# Mutating a minibinder against a Maribacter LytR/AlgR regulator

The target is a LytR/AlgR family response regulator transcription factor from Maribacter, and the sequence used may be a single domain of it.

Target sequence: MKIDLVIVDDSTLWLSIAEKLAKAHPQVESVATFTDAMDAWIYLQVNSANVLMTDIEMPWMNGLSFLSMFGQKIHVISTSTKIGFKPLTAERGSIEFLSKPFSKVAFNQALEKVHKLIAHPQLT

The site combines a helical stretch of the target (M38, D39, W41, I42, Q45 and V46), a loop (P59 to N62) and another helical stretch (S65, F66 and M69). It is largely hydrophobic, with the acidic D36 and D39 to one side. The binder is a 66-residue minibinder that meets this surface with two helices.

Starting design: MSEEGETEEERKEREKRKFERKFERKLREFEREAKNAKDKETARRILSLIERLIPFYLFIVAANNQ

Predicted starting complex, target first:
């Protein structure tokens, strides 16, 4: 089973970087990108996606609150410039954390870890 | 750019109002689309979107008003 990825980040630079890396990844079937969490939420209600990569440092839109809405239905990778957010995102069900700036290698490793969970869901 | 610059509280309130206005706009758009839907199935799908959007909005507003 391949990755259908949604990426949310209010930085157009980071969004563009992540989109390029995701589209190059062999396990990624589709990529949709959003600078706004409401648009991403609407998309997720009518489209199949199994992985969400979301920045948690969005102004007004508290990324930790947004993360809390997804529960067990979608695998979440959290991104942040601040490593101190890692345990907070894990408490809210995020299964992977990417520190910005991230390398191609770190990005690919995060996607590979999530892909393994999609292939073997009871191993979580 | 504002005349006096914007405080952090003023910026957060502006961003809150933008979020609220976007929600209202999306609701009106979906209501119009449901009213003008070509068939019952399309209208039902749009109403289901509205039903899911409202709790999302309320949760985010409540969480950020803490």
């Amino acid at each position: 089973m391949k990755i259908d990825l949604v990426i949310v980040d209010d930085s157009t630079l980071w969004l563009s970087i992540a989109e390029k890396l995701a589209k190059a990844h062999p396990q990624v079937e589709s990529v949709a990108t959003f600078t706004d969490a409401m648009d991403a939420w609407i998309y997720l209600q009518v489209n199949s996606a199994n992985v969400l990569m979301t920045d948690i440092e969005m102004p007004w839109m508290n990324g930790l609150s947004f993360l809390s809405m997804f529960g067990q239905k979608i695998h979440v990778i959290s991104t942040s410039t601040k490593i101190g957010f890692k345990p907070l995102t894990a408490e809210r069900g995020s299964i992977e954390f990417l520190s910005k700036p991230f390398s191609k290698v770190a990005f690919n490793q995060a996607l590979e870890k999530v892909h393994k969970l999609i292939a073997h869901p009871q191993l979580t | 750019m504002s005349e006096e610059g914007e405080t952090e509280e003023e910026r957060k309130e502006r961003e809150k109002r933008k979020f609220e206005r976007k929600f209202e706009r999306k609701l009106r758009e979906f209501e119009r689309e449901a009213k003008n839907a070509k068939d019952k199935e399309t209208a039902r799908r749009i109403l289901s979107l509205i039903e899911r959007l409202i709790p999302f909005y309320l949760f985010i507003v409540a969480a950020n008003n803490q």

All structures are computed, and every statement about binding is a prediction drawn from a modeled interface, with nothing measured. Each round mutates the parent, meaning the best design so far, and is compared with it.

## 1. F56Y and F59M

Together, F56Y and F59M are predicted to destabilize the complex severely. In the parent, both phenylalanines lie on helix 2, where F56 rests against target M38, W41, F66 and M69, and F59 against target S65 and M69. Tyrosine brings a hydroxyl into greasy surroundings, while methionine replaces a rigid ring with a flexible chain. Either could be costly, but the variant cannot be placed reliably enough to show new contacts. The starting design remains the parent.

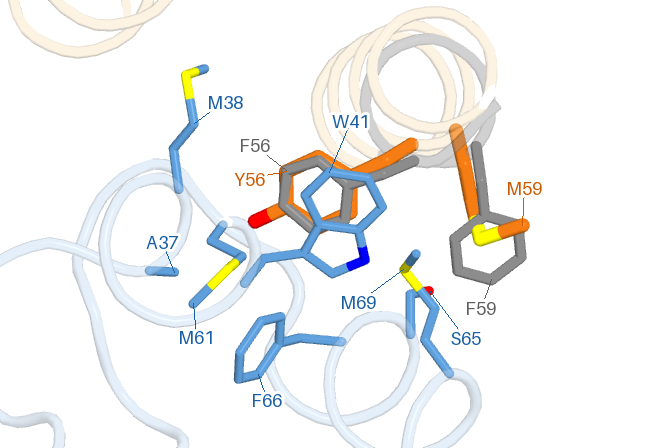
F56Y and F59M near target M38, W41, F66 and M69, with old side chains in gray, new ones in orange and target residues in blue. In every panel, a dashed line is a polar contact in that particular model; a bond that most other predictions lack is treated as absent in the text.

## 2. K16L and L49V

The variant with K16L and L49V ranks lower than the parent. Binder K16, on helix 1, lies against target W60, and binder L49, on helix 2, meets target Q45 and V46. Valine is shorter than leucine and less suited to a helix, and leucine lacks lysine's reach and charge. The variant's position on the target is uncertain, so these are only possible causes. Neither mutation is kept.

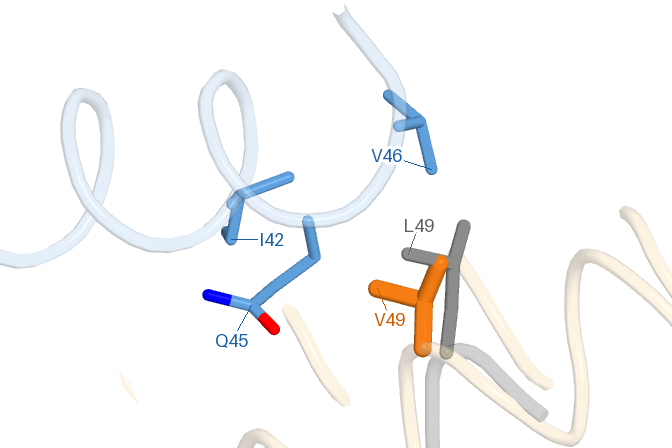
L49V beside target I42, Q45 and V46.

## 3. E15L and L53M

E15L with L53M is predicted to improve binding. On helix 1, E15 touches target W60, whereas L15 reaches both P59 and W60. A nonpolar side chain plausibly suits these loop rings better than a carboxylate does. On helix 2, L53 contacts target M38, W41 and I42, but M53 retains only W41. The contacts thus point toward position 15 as the source of the gain, although neither mutation is tested alone. This variant becomes the parent.

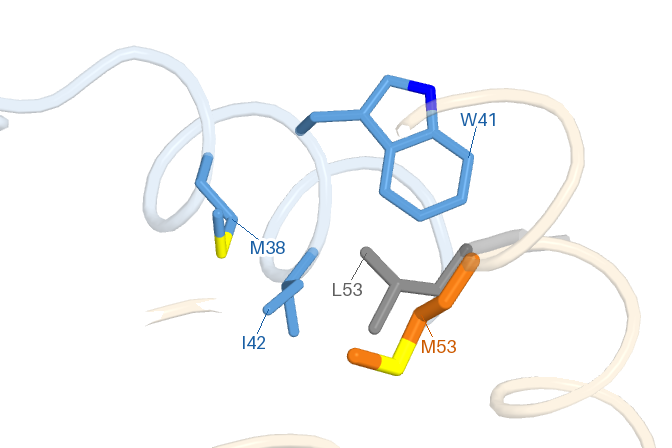
L53M with target M38, W41 and I42.

## 4. K22R and A63S

Introducing K22R and A63S gives a poorer predicted binder. Binder K22, on helix 1, forms salt bridges with target D36 and D39 and also lies against M38. Arginine preserves the salt bridges but loses the M38 contact. Near the end of helix 2, A63 only grazes target N62 and S65, and its serine replacement hydrogen-bonds to S65. The lost hydrophobic contact may outweigh the new bond, which must compete with water. The parent is unchanged.

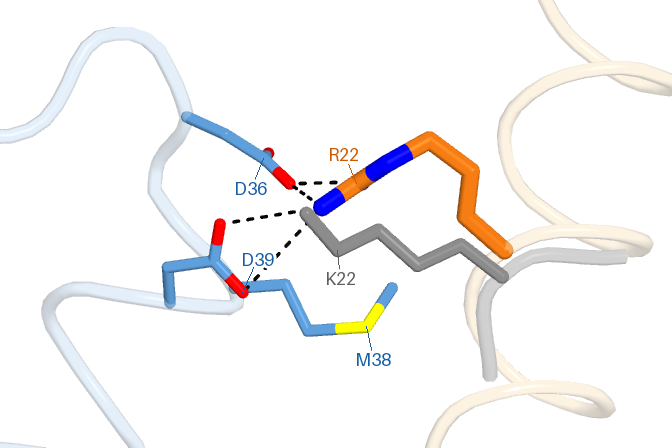
K22R alongside target D36, M38 and D39.

## 5. L15I and R52W

The pair L15I and R52W ranks far lower than the parent. Binder L15 covers target P59 and W60, while R52, on helix 2, lies along target W41 and hydrogen-bonds to Q45. Isoleucine branches closer to the backbone and may fit the loop less well, and a rigid tryptophan is unlikely to reproduce arginine's bond. No dependable model of the complex emerges to separate these effects, and both mutations are dropped.

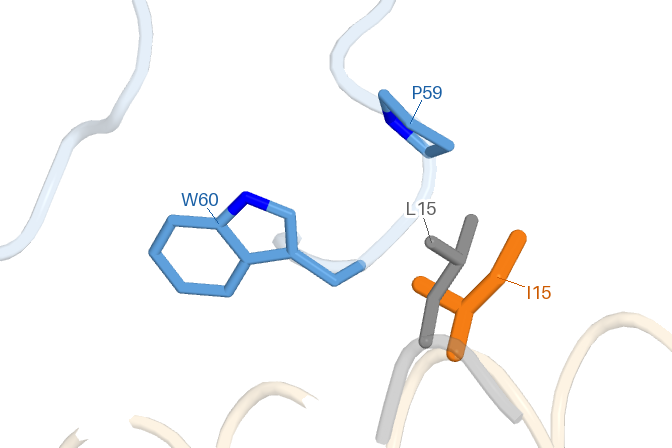
L15I next to target P59 and W60.

## 6. R52I and F56D

R52I and F56D are predicted to impair binding greatly. Isoleucine cannot make the hydrogen bond from binder R52 to target Q45. Aspartate replaces the F56 ring with a short, charged group, which would be costly to bury among target M38, W41, F66 and M69. This reading rests on the parent's contacts, since the variant's binding mode is unresolved. The parent stays.

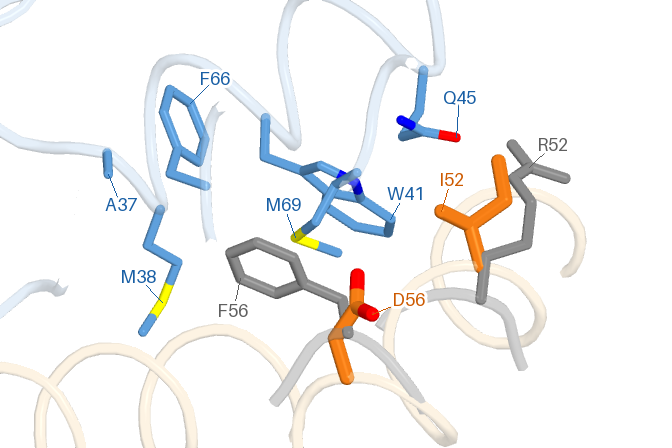
F56D and R52I, with the variant laid onto the parent's pose, near target M38, W41, Q45, F66 and M69.

## 7. R52G and N64M

With R52G and N64M, the design is predicted to bind much worse. Glycine removes the side chain that meets target W41 and Q45, and it tends to loosen helices. Binder N64, late in helix 2, nestles against the target loop and hydrogen-bonds to the backbone of W60 and N62, which a methionine side chain cannot mimic. Losing these polar anchors may explain why the variant finds no convincing placement. It is set aside.

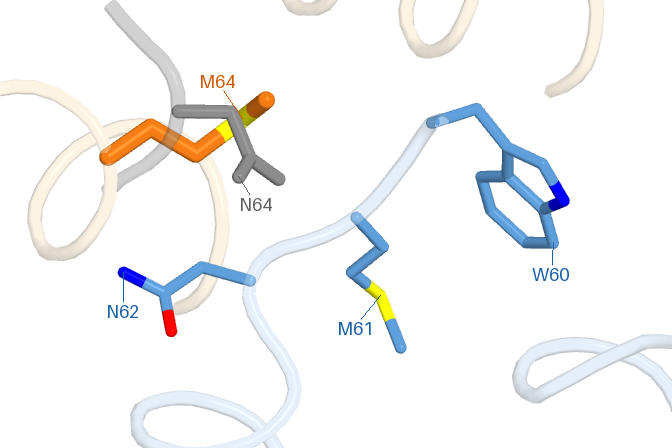
N64M at the target loop of W60, M61 and N62.

## 8. K22H and F56L

The combination of K22H and F56L is a far poorer predicted binder. Histidine is shorter than lysine and mostly uncharged at neutral pH, so the salt bridges to target D36 and D39 probably lapse. Leucine keeps binder position 56 hydrophobic but offers less surface and no ring to target W41 and F66. The modeled complex is too uncertain to confirm either effect, and the parent is retained.

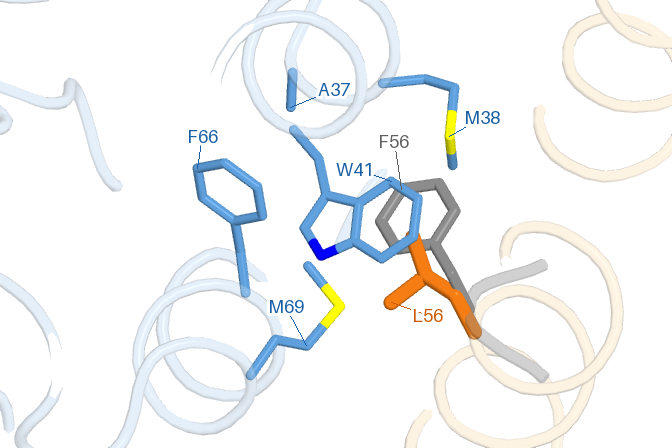
F56L among target M38, W41, F66 and M69.

## 9. L15Y and F56L

L15Y paired with F56L is predicted to destabilize the complex markedly. Tyrosine may be too bulky where binder L15 meets target P59 and W60, though there is no trustworthy structure to inspect. F56L has now accompanied a large loss with two different partners, which suggests, without proving, that hydrophobicity alone is not enough at position 56. Neither mutation goes forward.

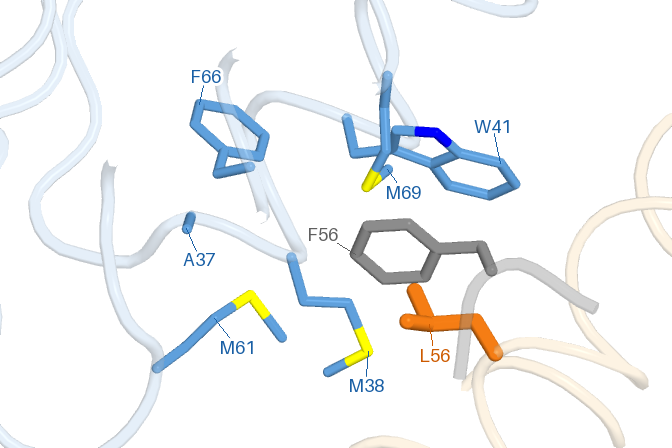
F56L facing target M38, W41, M61, F66 and M69.

## 10. M53F and N65D

The variant carrying M53F and N65D is a better predicted binder. Binder M53 touches only target W41, whereas F53 spans M38, W41 and I42, and binder L49 also gains contact with W41. The broad ring probably fills this hydrophobic patch more fully. Binder position 65 has no lasting contact with the target as either asparagine or aspartate, although an indirect contribution cannot be excluded. Both mutations enter the parent.

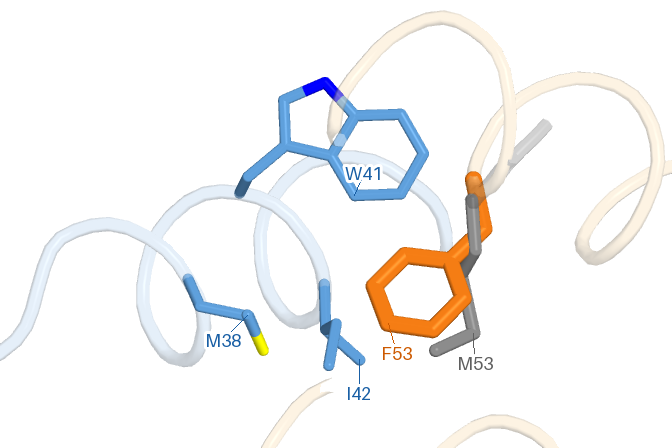
M53F against target M38, W41 and I42.

## 11. F30S and F59V

F30S and F59V are predicted to impair binding severely. Binder F30, on helix 1, covers target I42, and F59 lies over target S65 and M69. Both replacements are much smaller, and serine is polar too, so hydrophobic surface is likely left uncovered at two separate places. The variant yields no reliable arrangement with the target and is discarded.

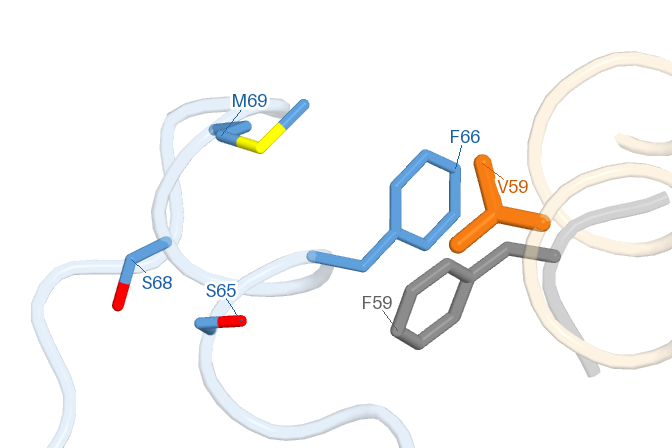
F59V near target S65, F66, S68 and M69.

## 12. K22E and F23G

K22E with F23G ranks far below the parent. Glutamate puts a negative charge where lysine pairs with target D36 and D39, so repulsion is likely. Binder F23 touches target M38 in the starting design, and glycine there removes a large side chain and may weaken helix 1. With the complex poorly defined, the loss cannot be divided between them. The parent stands.

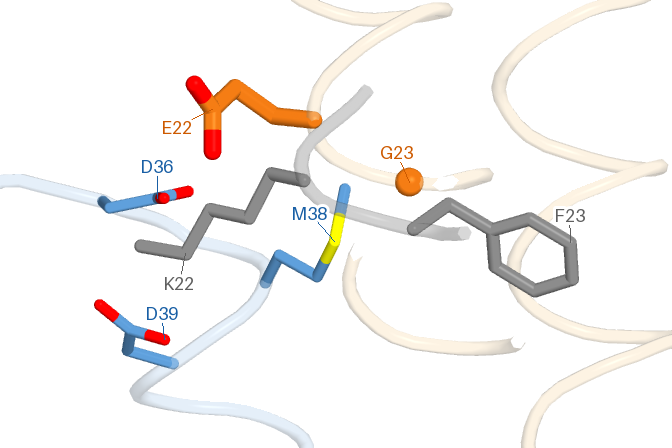
K22E and F23G opposite target D36, M38 and D39.

## 13. F19I and L49W

A design bearing F19I and L49W is predicted to bind far worse. Binder F19, on helix 1, links target M38 with loop residues W60 and M61, a span that isoleucine may not cover. Binder L49 sits against target W41 and Q45, where tryptophan may crowd the interface. Given the loss with L49V in round 2, leucine could be about the size this spot accepts, but neither variant isolates the position or gives a dependable structure. Both mutations are left behind.

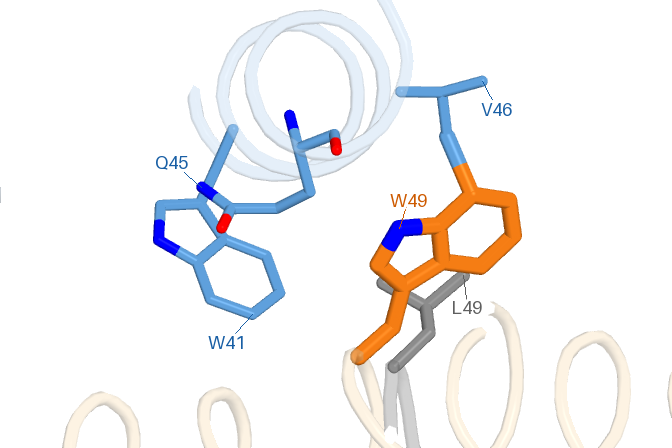
L49W beside target W41, Q45 and V46.

## 14. A43K and I60M

Together, A43K and I60M are predicted to stabilize the complex. On helix 2, binder I60 contacts target W60 and M61, while binder M60 instead reaches target F66. Its longer, unbranched chain may fit better against that ring. Elsewhere, binder K12 gains contact with target W60, and the backbone of binder A63 hydrogen-bonds to target N62. Binder position 43 makes no consistent target contact before or after, so the contacts do not explain any share it has in the gain. The variant becomes the parent.

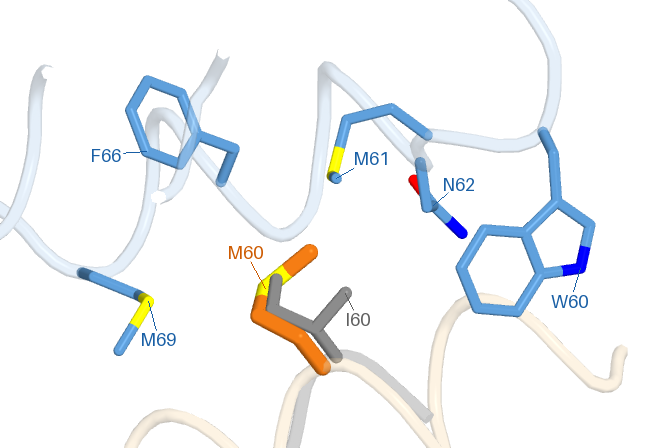
I60M with target W60, M61, N62, F66 and M69.

## 15. F53Y and F56S

F53Y combined with F56S gives a much poorer predicted binder. Both parent rings lie against target M38 and W41, with F53 extending to I42 and F56 to F66 and M69. Serine likely leaves a polar gap in this hydrophobic center, and the tyrosine hydroxyl may lack a partner. The variant cannot be positioned with confidence, and since every replacement of F56 has come with a large loss, little can be concluded about F53Y itself. The parent is kept.

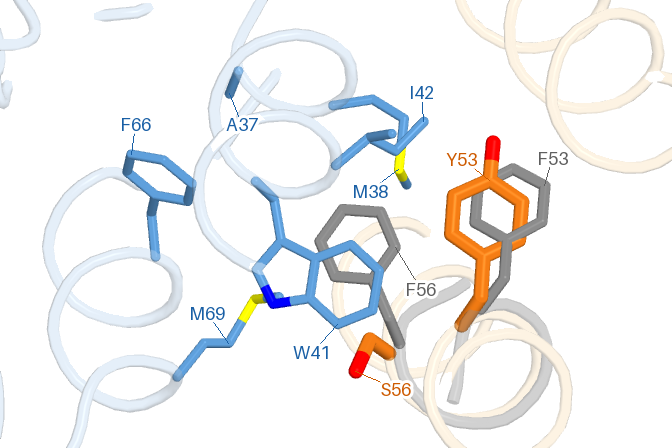
F56S and F53Y near target M38, W41, I42, F66 and M69.

## 16. F19K and R52K

The variant with F19K and R52K ranks lower. Binder K19 gains a salt bridge to target D36 and still touches W60, but gives up the M38 and M61 contacts of F19. Binder K52 stays against target W41 without the hydrogen bond to Q45. Elsewhere, binder Y57 and M60 pick up target M38 and M61, respectively, while binder R11 and K12 lose target P59 and W60. The new charge pair apparently does not repay these losses, and the mutations are not adopted.

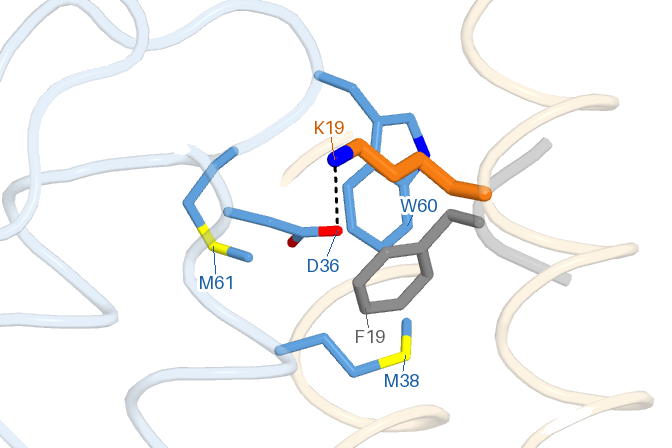
F19K among target D36, M38, W60 and M61.

## The best design and what the target favors

The best design comes from round 14. It differs from the start by E15L, A43K, L53F, I60M and N65D, is a far better predicted binder, and has a confidently modeled interface.

Final design: MSEEGETEEERKERLKRKFERKFERKLREFEREAKNAKDKETKRRILSLIERFIPFYLFMVAANDQ

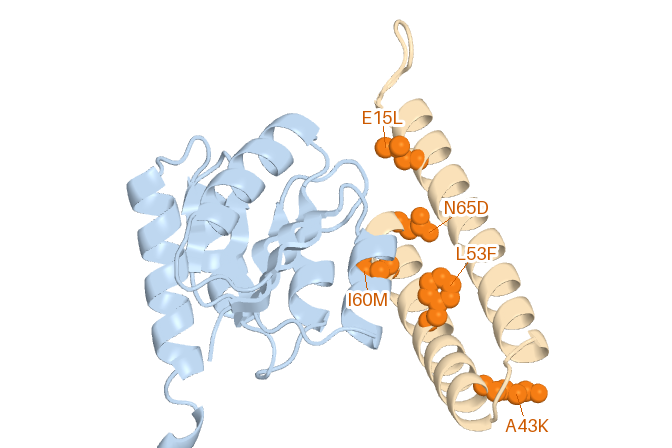
The whole final complex, with the target in pale blue, the binder in pale orange and side chains that differ from the start as orange spheres.

Because mutations come in pairs, preferences at single positions are inferences. The predictions favor an aromatic center, with binder F19, F53 and F56 covering the target surface around M38, W41, M61 and F66. Binder F30 and F59 extend that cover to target I42 and M69. Flexible or medium-sized nonpolar side chains suit the surroundings: binder L15 on target P59 and W60, L49 on W41 and Q45, and M60 on F66.

Among polar residues, the predictions favor lysine at binder position 22 for target D36 and D39, arginine at 52 for Q45, and asparagine at 64 for the loop backbone. They disfavor shrinking the central rings or making them polar, above all at position 56, as well as placing an acid opposite the target's aspartates or trading hydrophobic contact for an extra hydrogen bond or salt bridge.